Designing a nanobody against a Bacillota cysteine hydrolase

A phenylalanine on a helix is the landmark of this site on a cysteine hydrolase from Bacillota. Around it lie a leucine, several charged side chains and a glycine-rich loop. All structures and outcomes here are a prediction model's expectations, not measurements, and real binding may differ.

Target sequence: MDQKKKELMEKLFKRLPEVKLNMKDTALLVIDMQYVDACRHHGMGAKAKEFGLEKELDYYFTRVENLVTPNIQKLLQLFRQKGGEILYARIESLTQNGRDRSLPHKMLGVGAEPNSREGEILEPLKPLEDEIVLSKTASGVFNSTNIDYILRNLGIKKLIMTGVLTNECVETACRNAADRSYEVIMVEDACAALTEELHQASIKTLDGVYARIEKTDTLTEKIKEVSE

Starting nanobody: EVQLVESGGGLVQPGGSLRLSCAASGGPISTGVLGWFRQAPGKEREFVAAIIFELGRTAYADSVKGRFTISADNSKNTAYLQMNSLKPEDTAVYYCAKPRIYGGNDWGQGTLVTVSS

Co-folded model of the target and the binder:
Amino acid sequence: MDQKKKELMEKLFKRLPEVKLNMKDTALLVIDMQYVDACRHHGMGAKAKEFGLEKELDYYFTRVENLVTPNIQKLLQLFRQKGGEILYARIESLTQNGRDRSLPHKMLGVGAEPNSREGEILEPLKPLEDEIVLSKTASGVFNSTNIDYILRNLGIKKLIMTGVLTNECVETACRNAADRSYEVIMVEDACAALTEELHQASIKTLDGVYARIEKTDTLTEKIKEVSE
Amino acid sequence: EVQLVESGGGLVQPGGSLRLSCAASGGPISTGVLGWFRQAPGKEREFVAAIIFELGRTAYADSVKGRFTISADNSKNTAYLQMNSLKPEDTAVYYCAKPRIYGGNDWGQGTLVTVSS
Repeated sequence: MDQKKKELMEKLFKRLPEVKLNMKDTALLVIDMQYVDACRHHGMGAKAKEFGLEKELDYYFTRVENLVTPNIQKLLQLFRQKGGEILYARIESLTQNGRDRSLPHKMLGVGAEPNSREGEILEPLKPLEDEIVLSKTASGVFNSTNIDYILRNLGIKKLIMTGVLTNECVETACRNAADRSYEVIMVEDACAALTEELHQASIKTLDGVYARIEKTDTLTEKIKEVSE
Repeated sequence: EVQLVESGGGLVQPGGSLRLSCAASGGPISTGVLGWFRQAPGKEREFVAAIIFELGRTAYADSVKGRFTISADNSKNTAYLQMNSLKPEDTAVYYCAKPRIYGGNDWGQGTLVTVSS
């Protein structure tokens, strides 16, 4: 297909436009970067070791440790420098026995007790005192918290999505935010799923329809240019 | 939350085969992780085999590799441990378990396997 025909085809099958950033109406959302599901030695990681499956999750934890966490640190530092809004979502029940969790989380044994280590955000990503942390008992933060109300009060119209798992809590947040008329960026190298295949599958179904897909370094350069 | 019941244990001669079943209720068998463990008299419970259903990946203890196979049948909500080439050292109470990240594991009551002449 020659270059002119390729350009025409792309125009016929329009995708969502790139998100134009304004620090006053854009928030960074960090999803489930907590000990229970993002630390090799806690929760899911500890259970994998007990069940002889530690090696089978090595891809995921290596990606979290070496790519996702450092990239979220970069984004957090930049947002704090620019006075941007930062929100955290985490799995944490309201009740000690977790009876307030969604049916899938109850059946799969997913959760974190109130005020437990498992519910804490990873130390490298620790929220500052005045940063918003929302506890949820389902995969979708828009389905199980008042985040939409909070974001409206903050004047937020654009969301930058990071965290885990790409194909579960992150994907659900992207889809629900888009349907609530937020413009969404998903930062692919600041997210992880249990496998690369699951991660890419989520990207394929989100890209251009529910979210724009960005990489951390490209996104940080765009944010720096806005402040000029 | 999930209840697990093992069955299929019994007395078998060395070199023989058995298939253990782990029937689940109160939740699906084929989500997350299912593991098989065993406890010989006077010993600690030890890992035998596990499967991560969403990844289609399995793991086995070195002592059983090549002899045991873990599987499941979603239509019966049941997992299986096929045990071939059994040895006297395989004599134990066998348990299936599903991990719970929240709280302890969901354990079955166990089924006794005796490998003896």

Numbering runs sequentially along each chain, without an antibody scheme. Every mutation is in the binder, and each trial is compared with the parent, meaning the best design so far.

Q: How does G35S, which adds a small polar side chain in CDR1, fare?

A: It is inferior by the score. The glycine only grazes target F51, whereas serine rests against that residue and hydrogen-bonds to its backbone. Elsewhere, binder R57 loses its salt bridge to target E56, so the added atoms may shift how the binder sits. The parent stays.

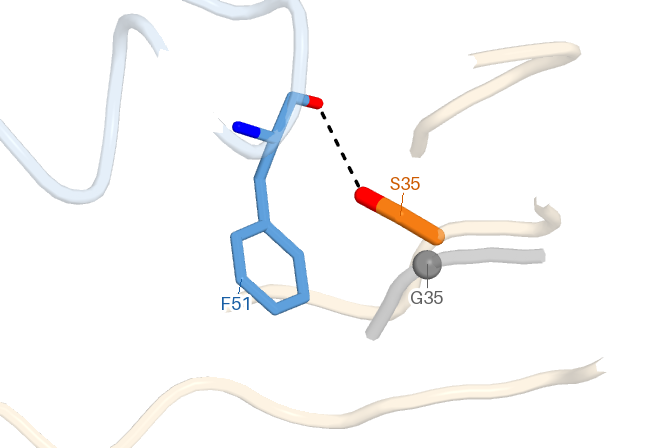
G35S beside target F51, with the old residue in gray, the new side chain in orange and the target in blue. Throughout, dashed lines are the polar contacts of just the one model drawn; the text counts only contacts that most of the models share.

Q: What happens when Y102T replaces an aromatic ring in CDR3 with threonine?

A: The score is about level, and the parent stays. Tyrosine hydrogen-bonds to target S93 and the backbone of T95, Q96, G98 and G109, and lies against the surrounding loops. Threonine touches only target E118. Gains elsewhere may compensate: binder I101 reaches target V110, and the backbone of binder G103 bonds to target K47.

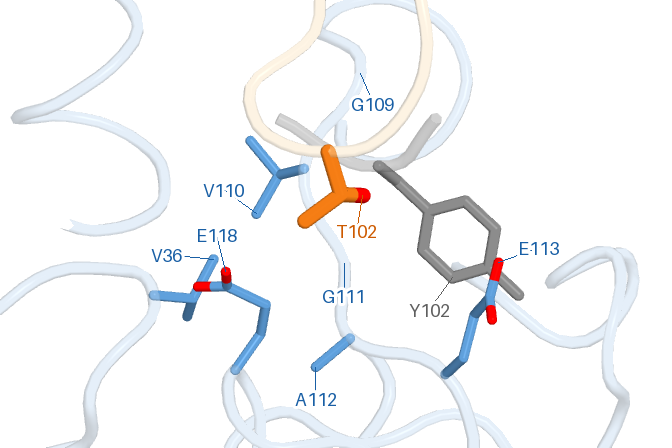
Y102T with target V36, G109 to E113, and E118.

Q: What comes of combining A50V and A59T in CDR2 with P99D in CDR3?

A: The calculation strongly disfavors the set, and it is dropped. In the parent, A50 meets target F51 and L53, A59 skims target G52 and L53, and P99 meets target K47 and F51. The variant cannot be placed reliably. Crowding or a charge beside the aromatic ring could be responsible, but the effects cannot be separated.

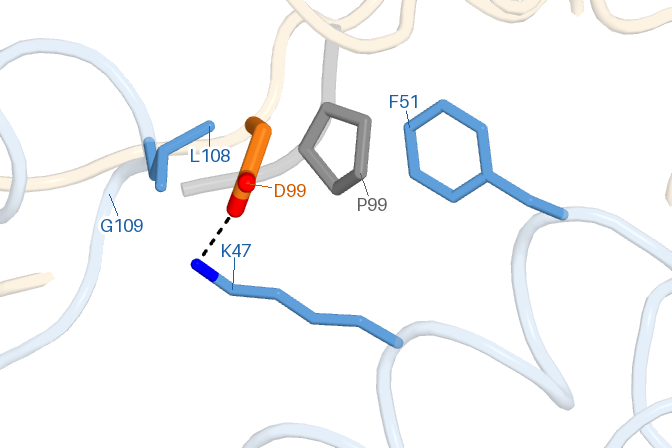
P99D with target K47, F51, L108 and G109.

Q: Does G26D, an added negative charge in CDR1, make a difference?

A: Hardly any by the score, so the parent is kept. Neither glycine nor aspartate makes a lasting contact with the target, which probably explains the indifference.

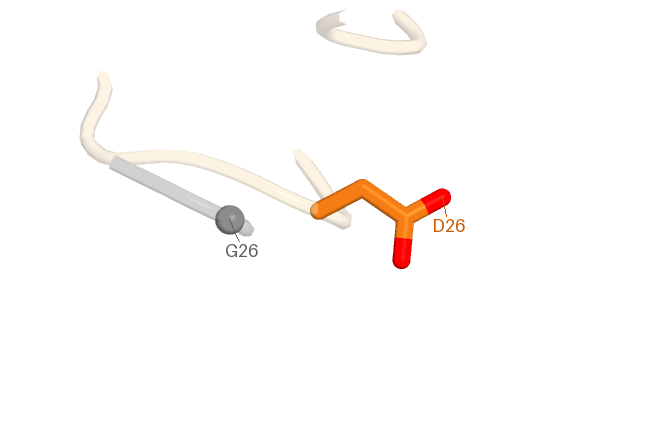
G26D, with no target residue near enough to be drawn.

Q: How does the binder take V33M in CDR1 together with A97W and I101N in CDR3?

A: The variant is far inferior by the score and is discarded. Binder V33 and A97 both touch target F51 in the parent, while I101 lies against target V36, G43 and M44. No dependable binding arrangement emerges after the mutations. Larger side chains may crowd F51, and asparagine may suit the nonpolar contacts poorly, but no single mutation can be blamed.

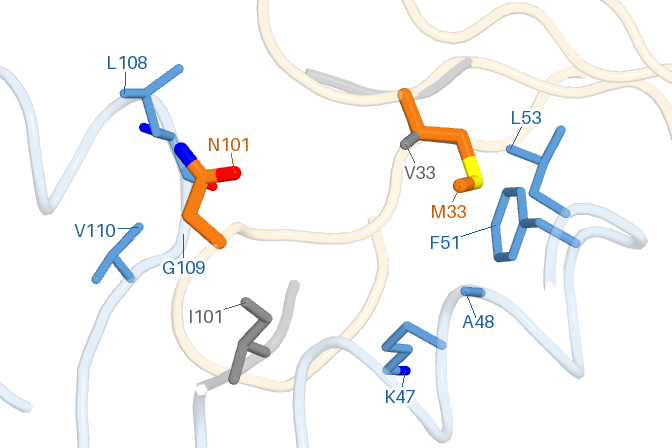
I101N and V33M laid onto the parent's pose, near target K47, F51, L53 and L108 to V110.

Q: What does shortening a polar CDR3 side chain with N105S do?

A: It is disfavored by the calculation, and N105 remains. Asparagine hydrogen-bonds to target K47 and E50 while leaning on F51. Serine keeps only the bond to K47, apparently lacking the reach and the amide group to serve all these partners.

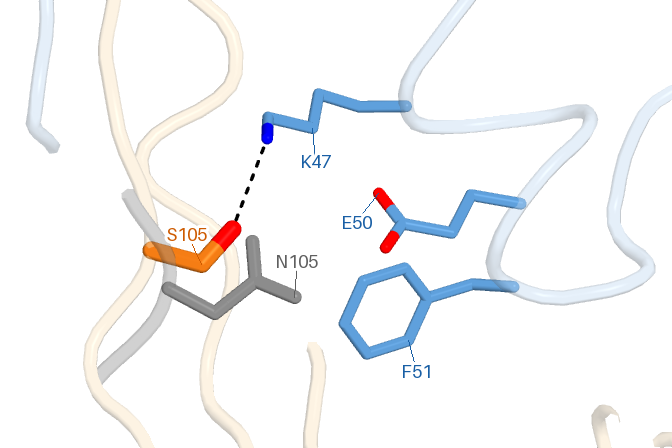
N105S with target K47, E50 and F51.

Q: How does A50L in CDR2 perform on its own?

A: By the score it is far inferior, so alanine stays. The alanine's methyl group sits against target F51 and L53, and with leucine the model finds no trustworthy pose. Leucine suits such neighbors chemically, so lack of room is the likely cause. That would also fit the earlier set containing A50V.

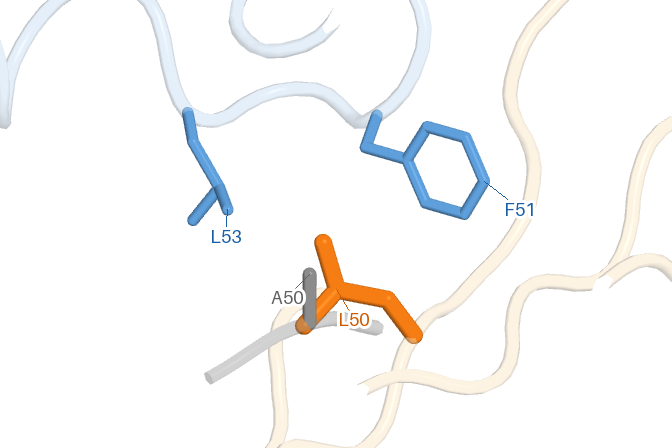
A50L with target F51 and L53.

Q: What is the result of A97V, at the base of CDR3?

A: The calculation disfavors it, and the parent stands. Valine touches target F51 as alanine does, but the salt bridge from binder R57 to target E56 disappears. As with G35S, added bulk beside the ring may disturb the fit farther away.

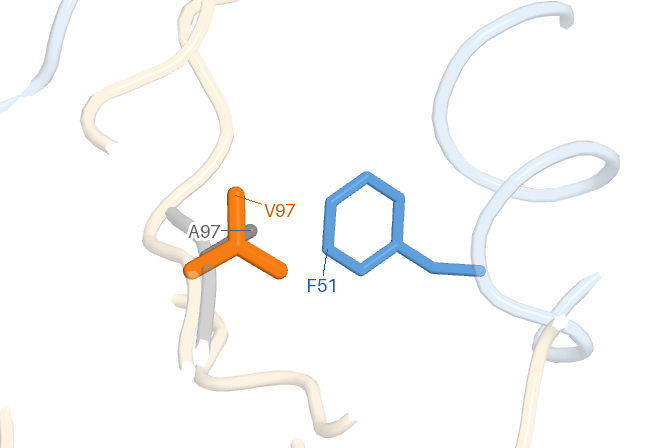
A97V beside target F51.

Q: What follows when P28M swaps a rigid CDR1 residue for a flexible one?

A: The calculation has no clear preference, and proline is retained. Proline rests on target M107, while methionine finds no stable partner. That contact therefore seems to contribute little.

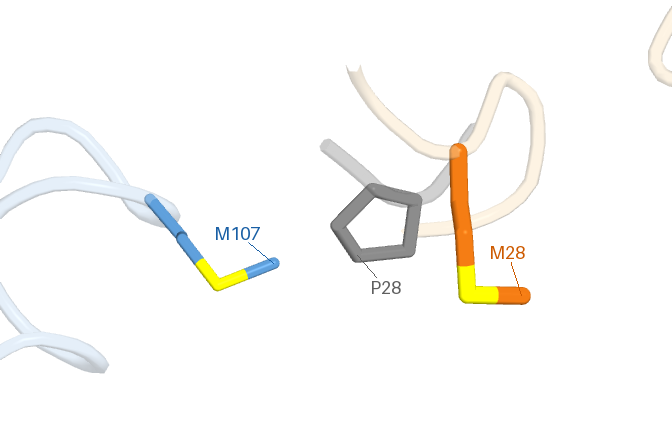
P28M near target M107.

Q: How does Y102H, with a smaller ring in CDR3, compare with the parent?

A: It is roughly equal by the score and is not adopted. Histidine keeps the backbone bond to target G109 and the contacts with G111, A112 and E113, but gives up the tyrosine's other hydrogen bonds. Together with Y102T, this suggests that the tyrosine's network is worth less than its extent implies.

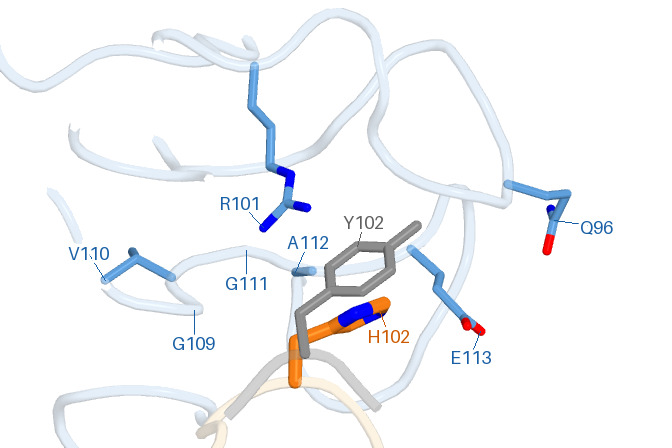
Y102H with target Q96, R101 and G109 to E113.

Q: What about A97I, which puts a larger hydrophobic group in CDR3?

A: This is inferior by the score, and alanine is kept. Isoleucine still meets target F51, but binder N105 no longer does. Both valine and isoleucine cost a contact elsewhere, suggesting too little space here for a branched side chain.

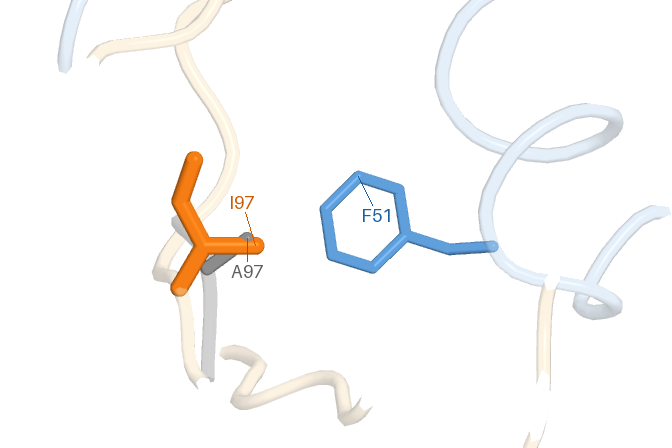
A97I beside target F51.

Q: What does exchanging proline for methionine in CDR3, P99M, bring?

A: It is favored by the calculation and becomes the parent. Methionine lies against target K47 and F51, as proline did, and the backbone of binder G103 gains a hydrogen bond to target K47. A flexible nonpolar chain plausibly suits both the ring and the lysine's hydrocarbon stem, and removing proline may let the loop settle.

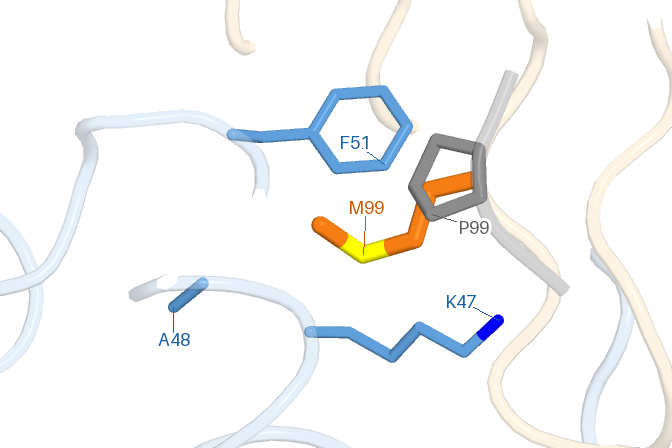
P99M with target K47, A48 and F51.

Q: Does moving a side-chain branch with L55I in CDR2 matter?

A: Yes, the variant is superior by the score and is carried forward. Leucine touches target T195, whereas isoleucine reaches both L194 and T195. Binder I52 also picks up target L57. Since size and hydrophobicity scarcely change, a closer match in shape is the likely reason.

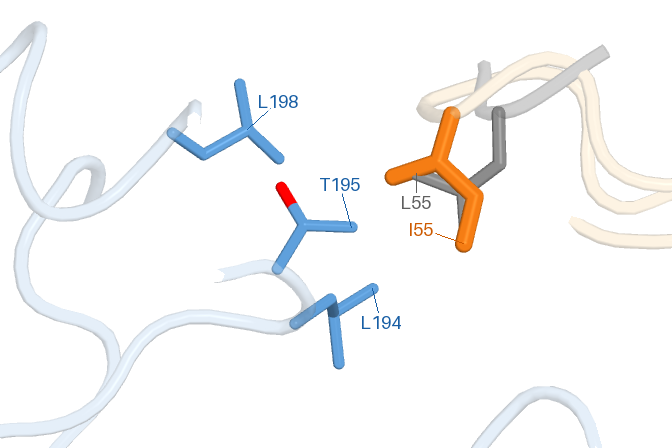
L55I with target L194, T195 and L198.

Q: How do T31I in CDR1, G56D in CDR2 and R100K in CDR3 fare together?

A: The calculation favors them, and all three enter the parent. Threonine only brushes target M107 and L108, while isoleucine settles against both. Position 56 has no persistent contact either way, and K100 keeps the arginine's backbone bond to target K47 and its contact with G109. Binder Y102 gains a bond to the backbone of target G98, as binder G103 loses its bond to target K47. The hydrophobic packing of I31 is a plausible explanation, but it is not tested alone.

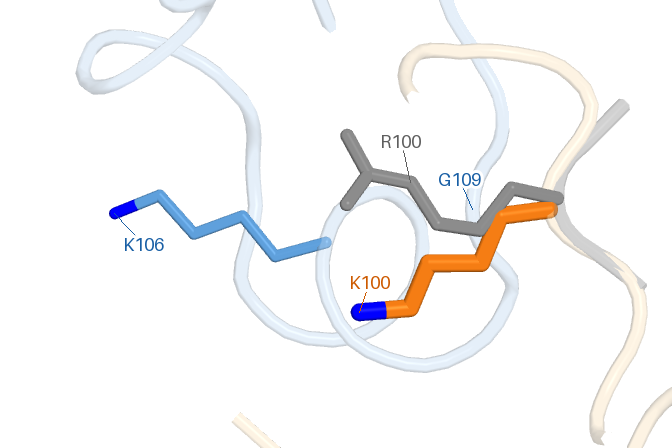
R100K with target K106 and G109.

Q: What is the effect of G35S in CDR1 combined with A97L and N105L in CDR3?

A: The combination is heavily disfavored by the calculation and is set aside. All three positions border target F51 in the parent, and the variant has no reliable placement. Leucine's side chain cannot make the hydrogen bonds of N105 to target K47 and E50, and the other mutations probably crowd the ring, though each one's share is unknown.

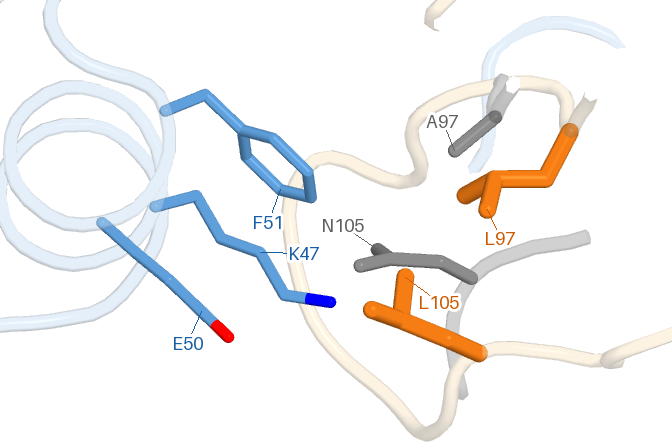
N105L and A97L with target K47, E50 and F51.

Q: Where do E54Q and R57K in CDR2, with K100R in CDR3, leave the design?

A: About even by the score, so the parent is unchanged. Q54 removes a negative charge near target E168, but K57 loses the hydrogen bond to the backbone of target E56. R100 bonds to the backbone of target K106, yet approaches the like-charged target R101. Contacts made by binder residues 101 to 103 also shift, and the gains and losses may simply cancel.

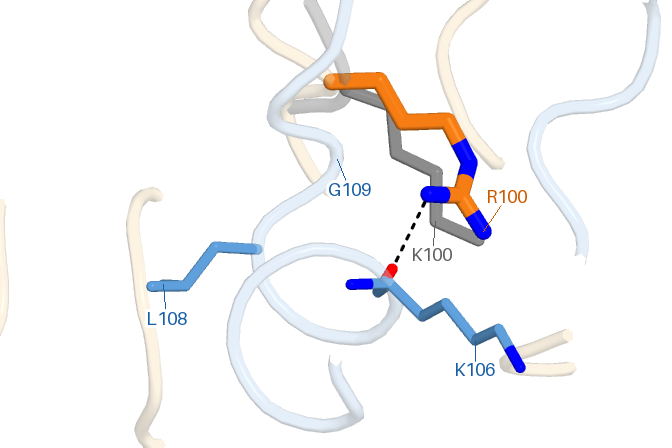
K100R with target K106, L108 and G109.

Q: What happens with G35E in CDR1, R57Q in CDR2 and G103Y in CDR3?

A: The result is far inferior by the score, and the parent stays. In the parent, G35 lightly touches target F51, G103 grazes target K47, and R57 bonds to the backbone of target E56. The model cannot settle on a complex for the variant. Large side chains may not fit where the glycines were, although no mutation is isolated.

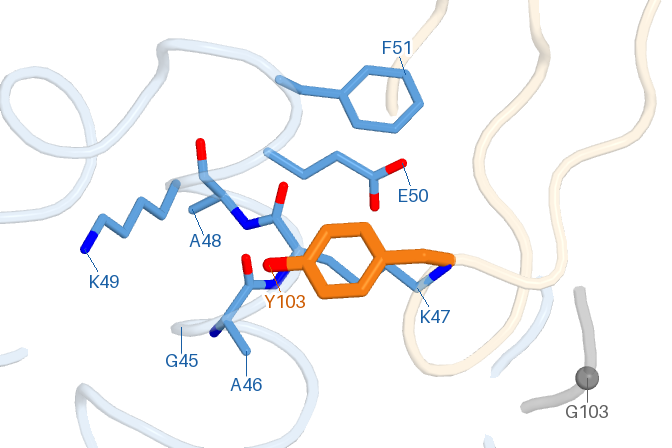
G103Y laid onto the parent's pose, beside target G45 to F51.

The best design carries T31I, L55I, G56D, P99M and R100K. It is far superior to the start by the score, and its interface is predicted with confidence.

Final nanobody: EVQLVESGGGLVQPGGSLRLSCAASGGPISIGVLGWFRQAPGKEREFVAAIIFEIDRTAYADSVKGRFTISADNSKNTAYLQMNSLKPEDTAVYYCAKMKIYGGNDWGQGTLVTVSS

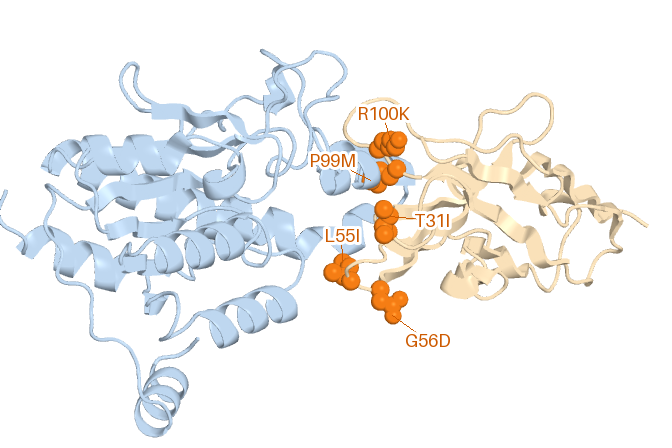
The final complex, with the target in pale blue, the binder in pale orange and the side chains that differ from the start as orange spheres.

The predictions favor a binder that encloses target F51 without crowding it. Binder V33, F37 and F47 supply nonpolar walls, while positions 35, 50 and 97 do best, among the residues tried, as glycine, alanine and alanine. At the rim, methionine is preferred to proline at 99, and asparagine at 105 offers an amide that reaches both target K47 and E50.

Farther out, the predictions favor isoleucine at 55, against target L194 and T195. Isoleucine at 31, against target M107 and L108, may also help, though it is favored only as part of a set. CDR3 holds target K47 and G109 through backbone hydrogen bonds, while positions 26, 28 and 102 tolerate the replacements tried. For predicted binding, the things to avoid are added bulk at 35, 50 or 97, loss of the amide at 105 and, less certainly, acidic side chains next to target F51.